# Side-chain edits in a nanobody against a phage head closure protein

A phenylalanine is the lone aromatic residue of this site on the phage head closure protein from Epibacterium ulvae. It lies in a strand beside a proline, with a helical leucine and several charged side chains nearby. All structures and effects described here come from computational prediction, and real binding may differ.

Target sequence: MHLIERVEFHSPLEERDRLGGRKPRWNSEFPTRAAFQYLRGGEKVLAGRIAGTQTLIATIRKSDLSDGVENSWMMLDRATGKEYAIRGIEPNRDKPRQYLDILCETVT

Starting nanobody sequence: QVQLVESGGGLVQAEGSLRLSCLVSGDISDLYTLGWYRQAPGKQREFVARILDDDTTNYADSVRGRFTISKDNSKKTLYLQMGSLQPEDTAVYYCRLRADGDYWGQGTQVTVSS

This is the structural model for those sequences.
């Protein structure tokens, strides 16, 4: 497994200014390396892309840090600046003690 | 073994300045987050500032514009330059490293008198 992508995991942070306006949304928790698998099925994509959404599986190494990631968190791709919502977290099917698979979906 | 040692705390008058240092020893990943947290008596530990391996920085709203986080990679040292200090900044300040583990220093006391 080649973990070549650089990502950051961000936890939710809800703060408001004095008028309830602009708020910091995210607390940057840690960076790590990931492998991306873009989810595209030829037949299941016949109607075109899911509107405004790109889905991928990010595989990362299990650690005390990554074991703390939750579905409410966000993953930032450092190379592109794209933000991904986390929809699911499961042990890797092939190497469940070593890796996590994180189902990620672009934030519009 | 990763170890973090804070220094530079002390007693300072309001509106004064202090510079905290955190020496990082041991082998660490090239991807990391270094940060400062603080805990006042009777309160929960709170985030102050962080700097990532790529020099990206974030600050708590309560310190933005007054505090500056920086690092010196050759000295393996994290800094916090604290200006315009107020009595509400009185706390134990902790250095934190998040890399292939989560590490904390022992803390350094900062006391701001009015």
């Amino acid at each position: 497994m080649h973990l070549i992508e650089r990502v950051e995991f961000h936890s939710p942070l809800e703060e408001r200014d004095r008028l309830g306006g602009r708020k910091p949304r995210w607390n940057s928790e840690f960076p790590t390396r990931a492998a991306f698998q873009y989810l595209r099925g030829g037949e299941k994509v016949l109607a075109g892309r899911i509107a405004g959404t790109q889905t991928l599986i990010a595989t990362i190494r299990k650690s005390d840090l990554s074991d703390g990631v939750e579905n409410s968190w966000m993953m930032l791709d450092r190379a592109t600046g794209k933000e991904y919502a986390i929809r699911g977290i499961e042990p890797n099917r092939d190497k469940p003690r070593q890796y996590l698979d994180i189902l990620c979906e672009t934030v519009t | 073994q990763v170890q973090l040692v804070e220094s530079g705390g002390g007693l300072v008058q309001a509106e004064g300045s202090l510079r905290l240092s955190c020496l990082v020893s041991g082998d660490i990943s090239d991807l990391y987050t270094l940060g400062w947290y603080r805990q006042a008596p009777g309160k929960q530990r709170e985030f102050v500032a962080r700097i990532l391996d790529d020099d990206t920085t974030n600050y708590a709203d309560s310190v933005r514009g007054r505090f500056t986080i920086s690092k010196d990679n050759s000295k393996k040292t994290l800094y916090l330059q604290m200006g315009s200090l107020q009595p509400e900044d009185t706390a134990v300040y902790y250095c934190r490293l998040r890399a292939d583990g989560d590490y904390w220093g022992q803390g350094t006391q900062v006391t701001v008198s009015s």

Residues are numbered sequentially along each chain, without an antibody numbering scheme. In the starting model, the binder's CDR1 loop covers target Pro31 to Arg33, CDR2 reaches target Glu8, Asn27, Ser28 and Arg78, and CDR3 meets target Glu29 and Leu65. Each mutant is built on and compared with the incumbent, the best design so far.

Mutant 1. The binder edits are Leu31 to Asp and Tyr32 to Val in CDR1, and Leu52 to Asn in CDR2. Leu31 packs against target Pro31, Thr32 and Arg33, Tyr32 grazes target Pro31, and Leu52 rests on target Glu8. The mutant is predicted to lose much affinity. It has no reliable pose, so its contacts are unknown. Making both leucines polar may remove useful packing, and the starting design remains the incumbent.

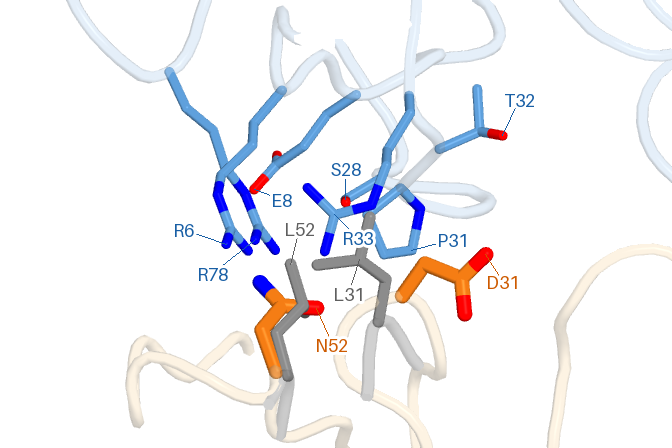
Leu31 to Asp and Leu52 to Asn, overlaid on the earlier pose near target Glu8, Pro31 and Arg33, with old side chains gray, new ones orange and target residues blue. These views use one predicted model apiece and draw its polar contacts as dashes; a bond that most other predictions lack is treated as absent in the text.

Mutant 2. Binder Arg98 to Glu reverses the charge of a CDR3 residue that forms a salt bridge with target Glu29 and packs on target Leu65. Predicted affinity is lower than the incumbent's. The model cannot place the mutant confidently. In the starting arrangement, an acid here would plausibly face Glu29 and turn attraction into repulsion.

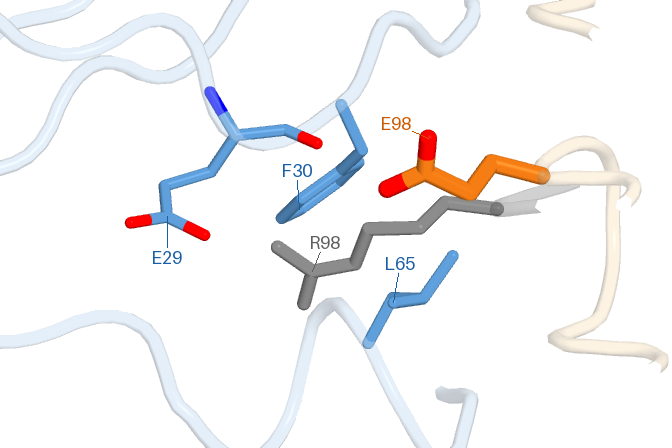
Arg98 to Glu with target Glu29, Phe30 and Leu65.

Mutant 3. The binder takes Arg50 to Tyr in CDR2, with Arg98 to Asn and Ala99 to Val in CDR3. Arg50 hydrogen-bonds to target Asn27 and the Ser28 backbone, Arg98 pairs with target Glu29, and Ala99 brushes target Leu65. In silico, this looks like a downgrade. No dependable pose emerges, and the likely cost is giving up the polar contacts of two arginines at once.

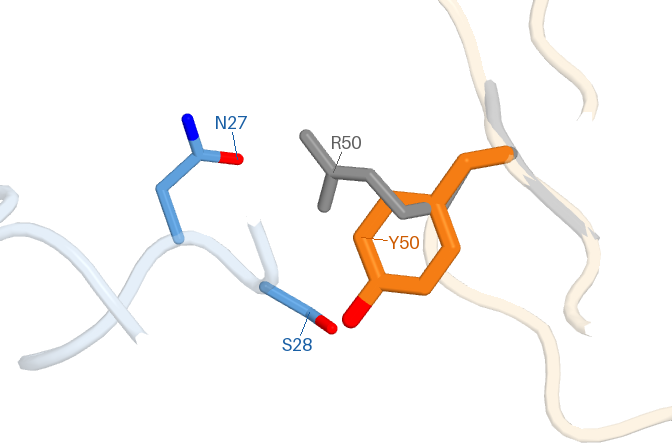
Arg50 to Tyr, overlaid on the earlier pose beside target Asn27 and Ser28.

Mutant 4. Binder Leu31 to Met alters only the CDR1 side chain lying across target Pro31, Thr32 and Arg33. If this edit is introduced, binding is expected to weaken. The pose becomes uncertain. Methionine is also hydrophobic, so the result suggests that leucine's branched, less flexible shape matters on this stretch of strand.

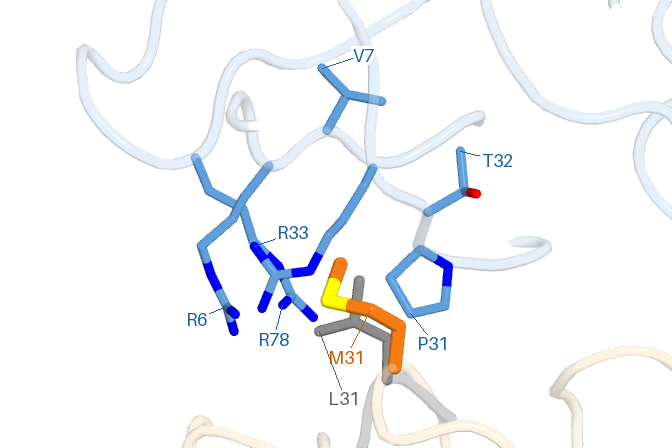
Leu31 to Met among target Arg6, Pro31, Thr32 and Arg33.

Mutant 5. Binder Leu31 to Met is combined with Tyr32 to Ile and Leu52 to Ser. The old residues contact the target strand around Pro31 and, through Leu52, target Glu8. In short, the prediction is worse binding. The mutant lacks a trustworthy pose. The methionine is unfavorable by itself, and the other two edits do not make up for it.

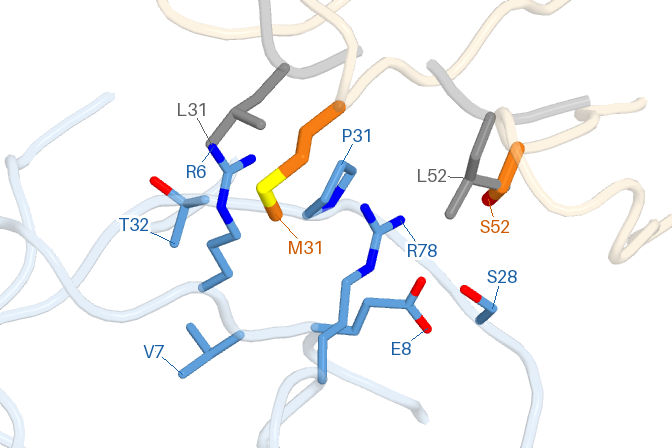
Leu31 to Met and Leu52 to Ser near target Glu8, Ser28 and Pro31.

Mutant 6. The binder edits are Asp30 to Glu, Leu31 to Thr and Leu52 to Tyr. Asp30 in CDR1 forms a salt bridge with target Arg33, while the leucines pack around target Pro31 and on target Glu8. Against the incumbent, the mutant is computed to bind more weakly. Its placement is unresolved. The acid keeps its charge, but all three side chains change size, and any could spoil the fit.

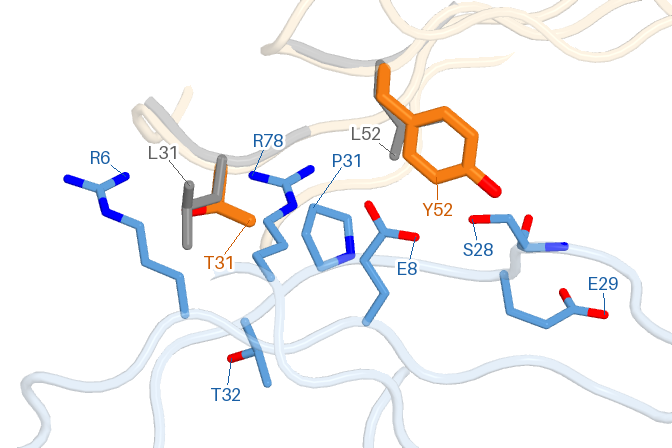
Leu52 to Tyr and Leu31 to Thr, overlaid on the earlier pose near target Glu8, Pro31 and Thr32.

Mutant 7. The binder takes Leu31 to Tyr, Tyr32 to Ile and Arg50 to Leu. The first two residues touch target Pro31, and Arg50 bonds to target Asn27 and Ser28. A large loss of affinity is predicted. No convincing pose is found. A leucine side chain cannot donate arginine's hydrogen bonds, and a ring at position 31 may crowd the strand.

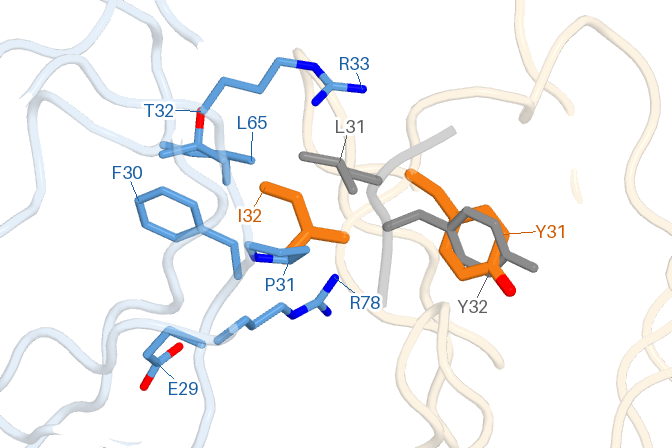
Leu31 to Tyr and Tyr32 to Ile, overlaid on the earlier pose along target Phe30 to Arg33.

Mutant 8. Binder Leu31 to Phe, Tyr32 to Arg and Arg50 to Thr revisit those contacts with target Pro31, Asn27 and Ser28. Modelled affinity is far lower than the incumbent's. The pose is again uncertain. As in mutant 7, a ring at position 31 accompanies a shorter residue at 50, and the new arginine may also be unwelcome near the target's own arginines.

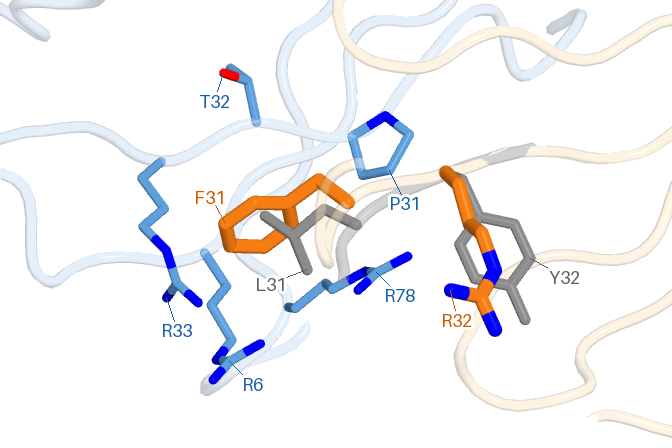
Leu31 to Phe and Tyr32 to Arg, overlaid on the earlier pose near target Arg6, Pro31 and Arg33.

Mutant 9. The binder edits are Thr33 to Val in CDR1, with Arg98 to Leu and Asp102 to Asn in CDR3. Thr33 lightly touches target Glu29, Phe30 and Pro31, Arg98 pairs with target Glu29, and Asp102 skims target Leu65. The computed result is a step down. The mutant has no settled placement. Leucine might still pack on Leu65, but it cannot supply the salt bridge that the starting pose uses.

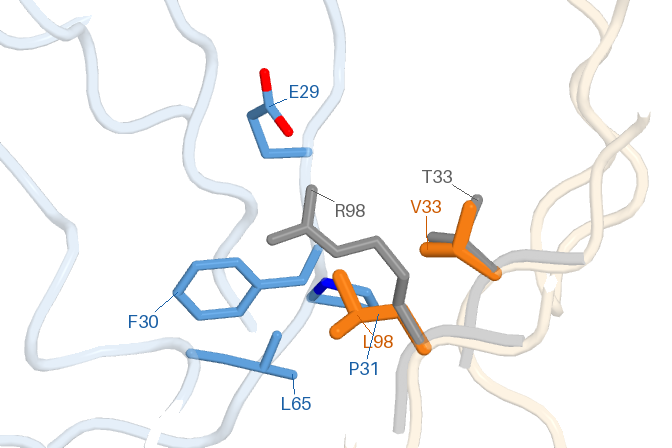
Arg98 to Leu and Thr33 to Val, overlaid on the earlier pose near target Glu29, Phe30 and Leu65.

Mutant 10. The binder takes Asp30 to Ser, Tyr32 to Val and, in CDR3, Gly101 to Arg. Asp30 pairs with target Arg33, while Tyr32 and Gly101 just reach target Pro31 and Leu65, respectively. With these edits, binding is expected to weaken sharply. No reliable pose results. Losing the salt bridge and replacing a flexible glycine with a bulky residue are both plausible causes.

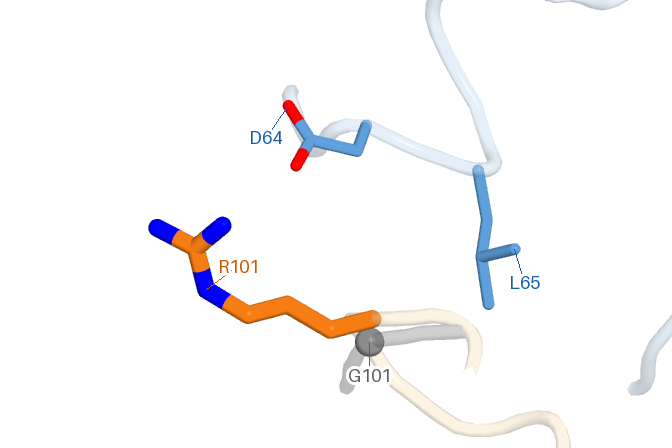
Gly101 to Arg, overlaid on the earlier pose beside target Asp64 and Leu65.

Mutant 11. Binder Ser29 to Asp adds an acid at a CDR1 position with no steady target contact. The forecast, briefly, is worse binding. The model gives no confident placement. An acid might seem suited to the neighborhood of target Arg33, and the contacts do not explain the decline.

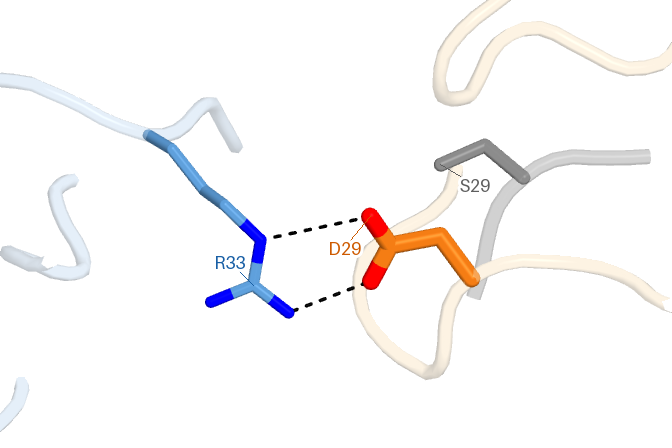
Ser29 to Asp with target Arg33.

Mutant 12. Binder Thr33 to Val swaps a hydroxyl for a methyl where CDR1 only grazes target Glu29, Phe30 and Pro31. The mutant is predicted to bind more weakly than the incumbent, which is still the starting design. Its pose is uncertain. With so little contact in this arrangement, the extra hydrophobic surface may have nothing to pack against.

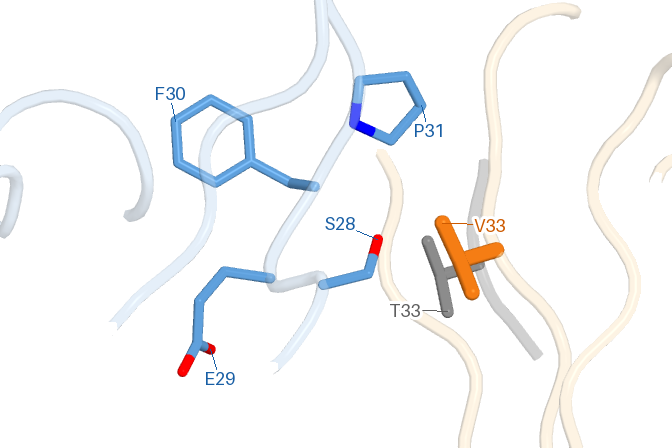
Thr33 to Val beside target Ser28 to Pro31.

Mutant 13. The binder edits are Ser29 to Asp, Asp54 to Ser and Arg98 to Glu. Ser29 has no steady partner, Asp54 in CDR2 pairs with target Arg78 but lies close to the like-charged target Glu8, and Arg98 contacts target Glu29 and Leu65. The mutant is predicted to gain substantial affinity and becomes the incumbent.

The pose shifts. Binder Asp29 forms a salt bridge with target Arg33, Ser54 only brushes target Glu8 and Arg78, and Glu98 packs on target Leu65. Binder Asp30 and Leu31 gain a salt bridge and packing, respectively, with target Arg6, and binder Leu52 now packs on target Phe30. Two of these edits are unfavorable alone, so relief of the repulsion at Glu8 may allow a pose that suits them. The Ser54 edit is never tested alone, however, and the credit belongs to the combination.

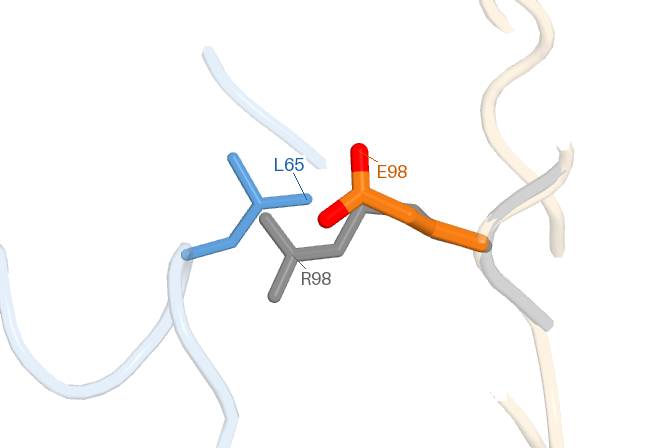
Arg98 to Glu beside target Leu65, with the earlier binder overlaid on the mutant's pose.

Mutant 14. Binder Asn58 to Lys lengthens a CDR2 residue that makes only glancing contact with target Asn27 and Ser28. Predicted affinity is higher than the incumbent's, and the edit is carried forward. Lys58 forms a salt bridge with target Glu29, the former partner of binder Arg98. Supplying that acid with a positive neighbor apparently outweighs the loss of a bridge between binder Asp100 and target Arg61.

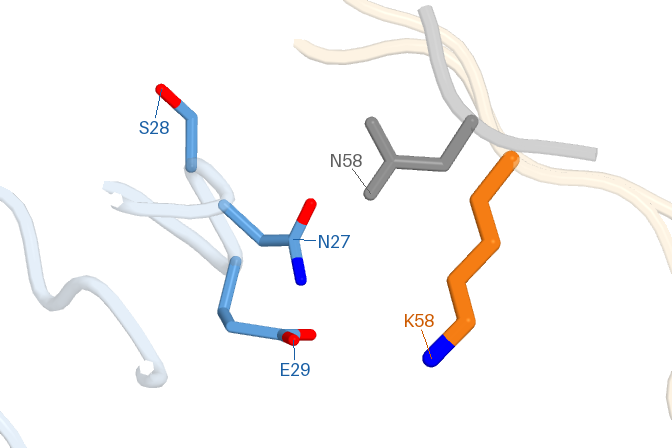
Asn58 to Lys with target Asn27, Ser28 and Glu29.

Mutant 15. Binder Asp53 to Glu adds one methylene to the CDR2 acid that pairs with target Arg78. In silico, this looks like a major downgrade, and it is not kept. Glu53 retains the salt bridge, but binder Thr56 stops packing on target Ser28. The longer side chain may displace the loop, although the contacts scarcely account for so large a drop.

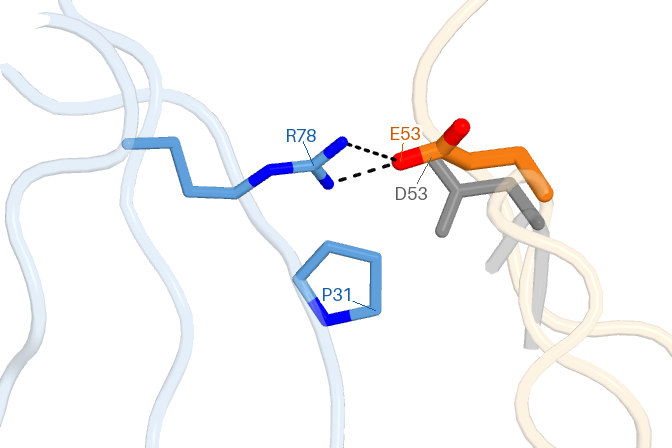
Asp53 to Glu with target Pro31 and Arg78.

Mutant 16. Binder Thr33 to Val is tried on the current incumbent, where the CDR1 threonine packs on target Leu65. With this edit, binding is expected to improve, and the mutant becomes the incumbent. Val33 packs on both target Phe30 and Leu65. Binder Arg50 gains a hydrogen bond to the backbone of target Ser28, while binder Thr56 loses its packing there. The contrast with mutant 12 suggests that the shifted pose gives valine a hydrophobic setting it previously lacked.

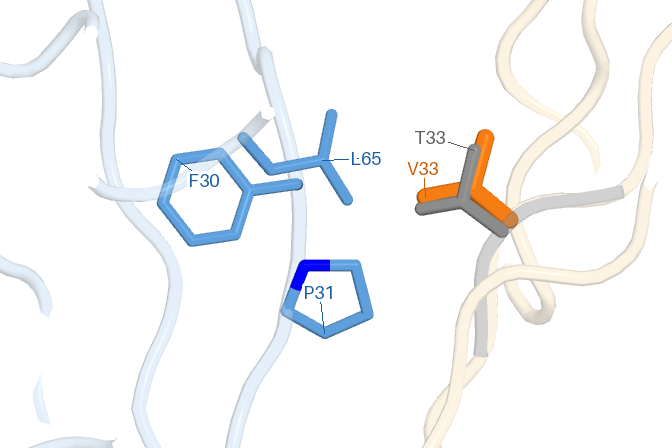
Thr33 to Val with target Phe30, Pro31 and Leu65.

Mutant 17. Binder Glu98 to Asp shortens the CDR3 acid that packs on target Leu65. The prediction, in short, is worse binding, and the edit is dropped. Asp98 still packs on Leu65 and adds a salt bridge with target Arg61. New hydrogen bonds join binder Arg50 to the backbone of target Glu29, and the backbone of binder Ala99 to target Arg61. These gains leave the decline unexplained and show that added contacts need not improve a prediction.

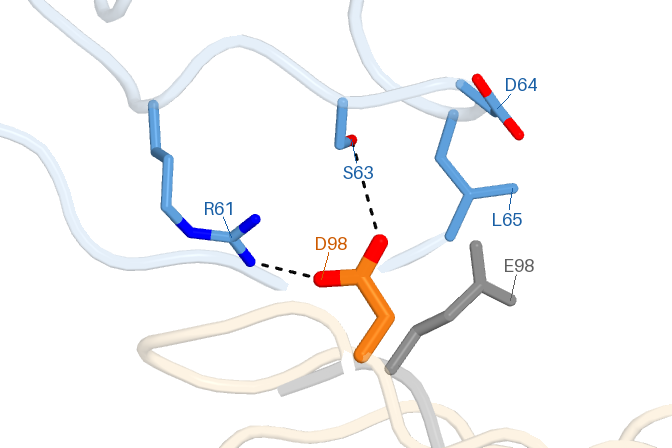
Glu98 to Asp with target Arg61, Asp64 and Leu65.

The best design overall is mutant 16, which carries Ser29 to Asp, Thr33 to Val, Asp54 to Ser, Asn58 to Lys and Arg98 to Glu. Its modelled interface is confident, and it is predicted to bind far better than the starting design.

Final nanobody sequence: QVQLVESGGGLVQAEGSLRLSCLVSGDIDDLYVLGWYRQAPGKQREFVARILDSDTTKYADSVRGRFTISKDNSKKTLYLQMGSLQPEDTAVYYCRLEADGDYWGQGTQVTVSS

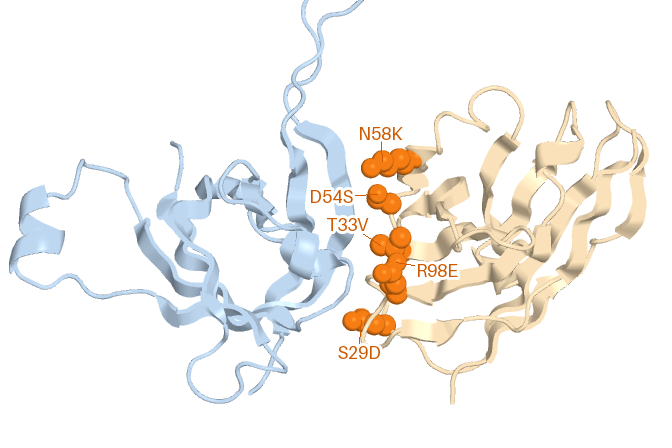
The final complex, with the target pale blue, the binder pale orange and side chains that differ from the start as orange spheres.

The predictions favor a hydrophobic center surrounded by matched charges. Binder Leu31 covers target Arg6 and Pro31 to Arg33, Leu52 lies along target Ser28 to Pro31, and Val33 packs on target Phe30 and Leu65. Around them, binder Asp29 and Asp30 pair with target Arg33, Asp30 also with target Arg6, and Asp53 with target Arg78. The target's acids take basic partners: binder Lys58 for Glu29 and binder Arg96 for Asp64. Binder Arg50 hydrogen-bonds to the backbone of target Ser28, and Glu98 rests on target Leu65.

The predictions disfavor replacing binder Leu31, even with methionine, lengthening Asp53 or shortening Glu98. Replacements of Tyr32, Arg50 and Leu52 also fare poorly, though only in combinations. An acid close to target Glu8 may be best avoided, and a like-charge pairing between binder Asp102 and target Asp64 remains. Finally, the preferences depend on context: Asp29, Val33 and Glu98 each weaken predicted binding when added singly to the starting design, and are favored only in designs with the shifted pose and serine at binder position 54.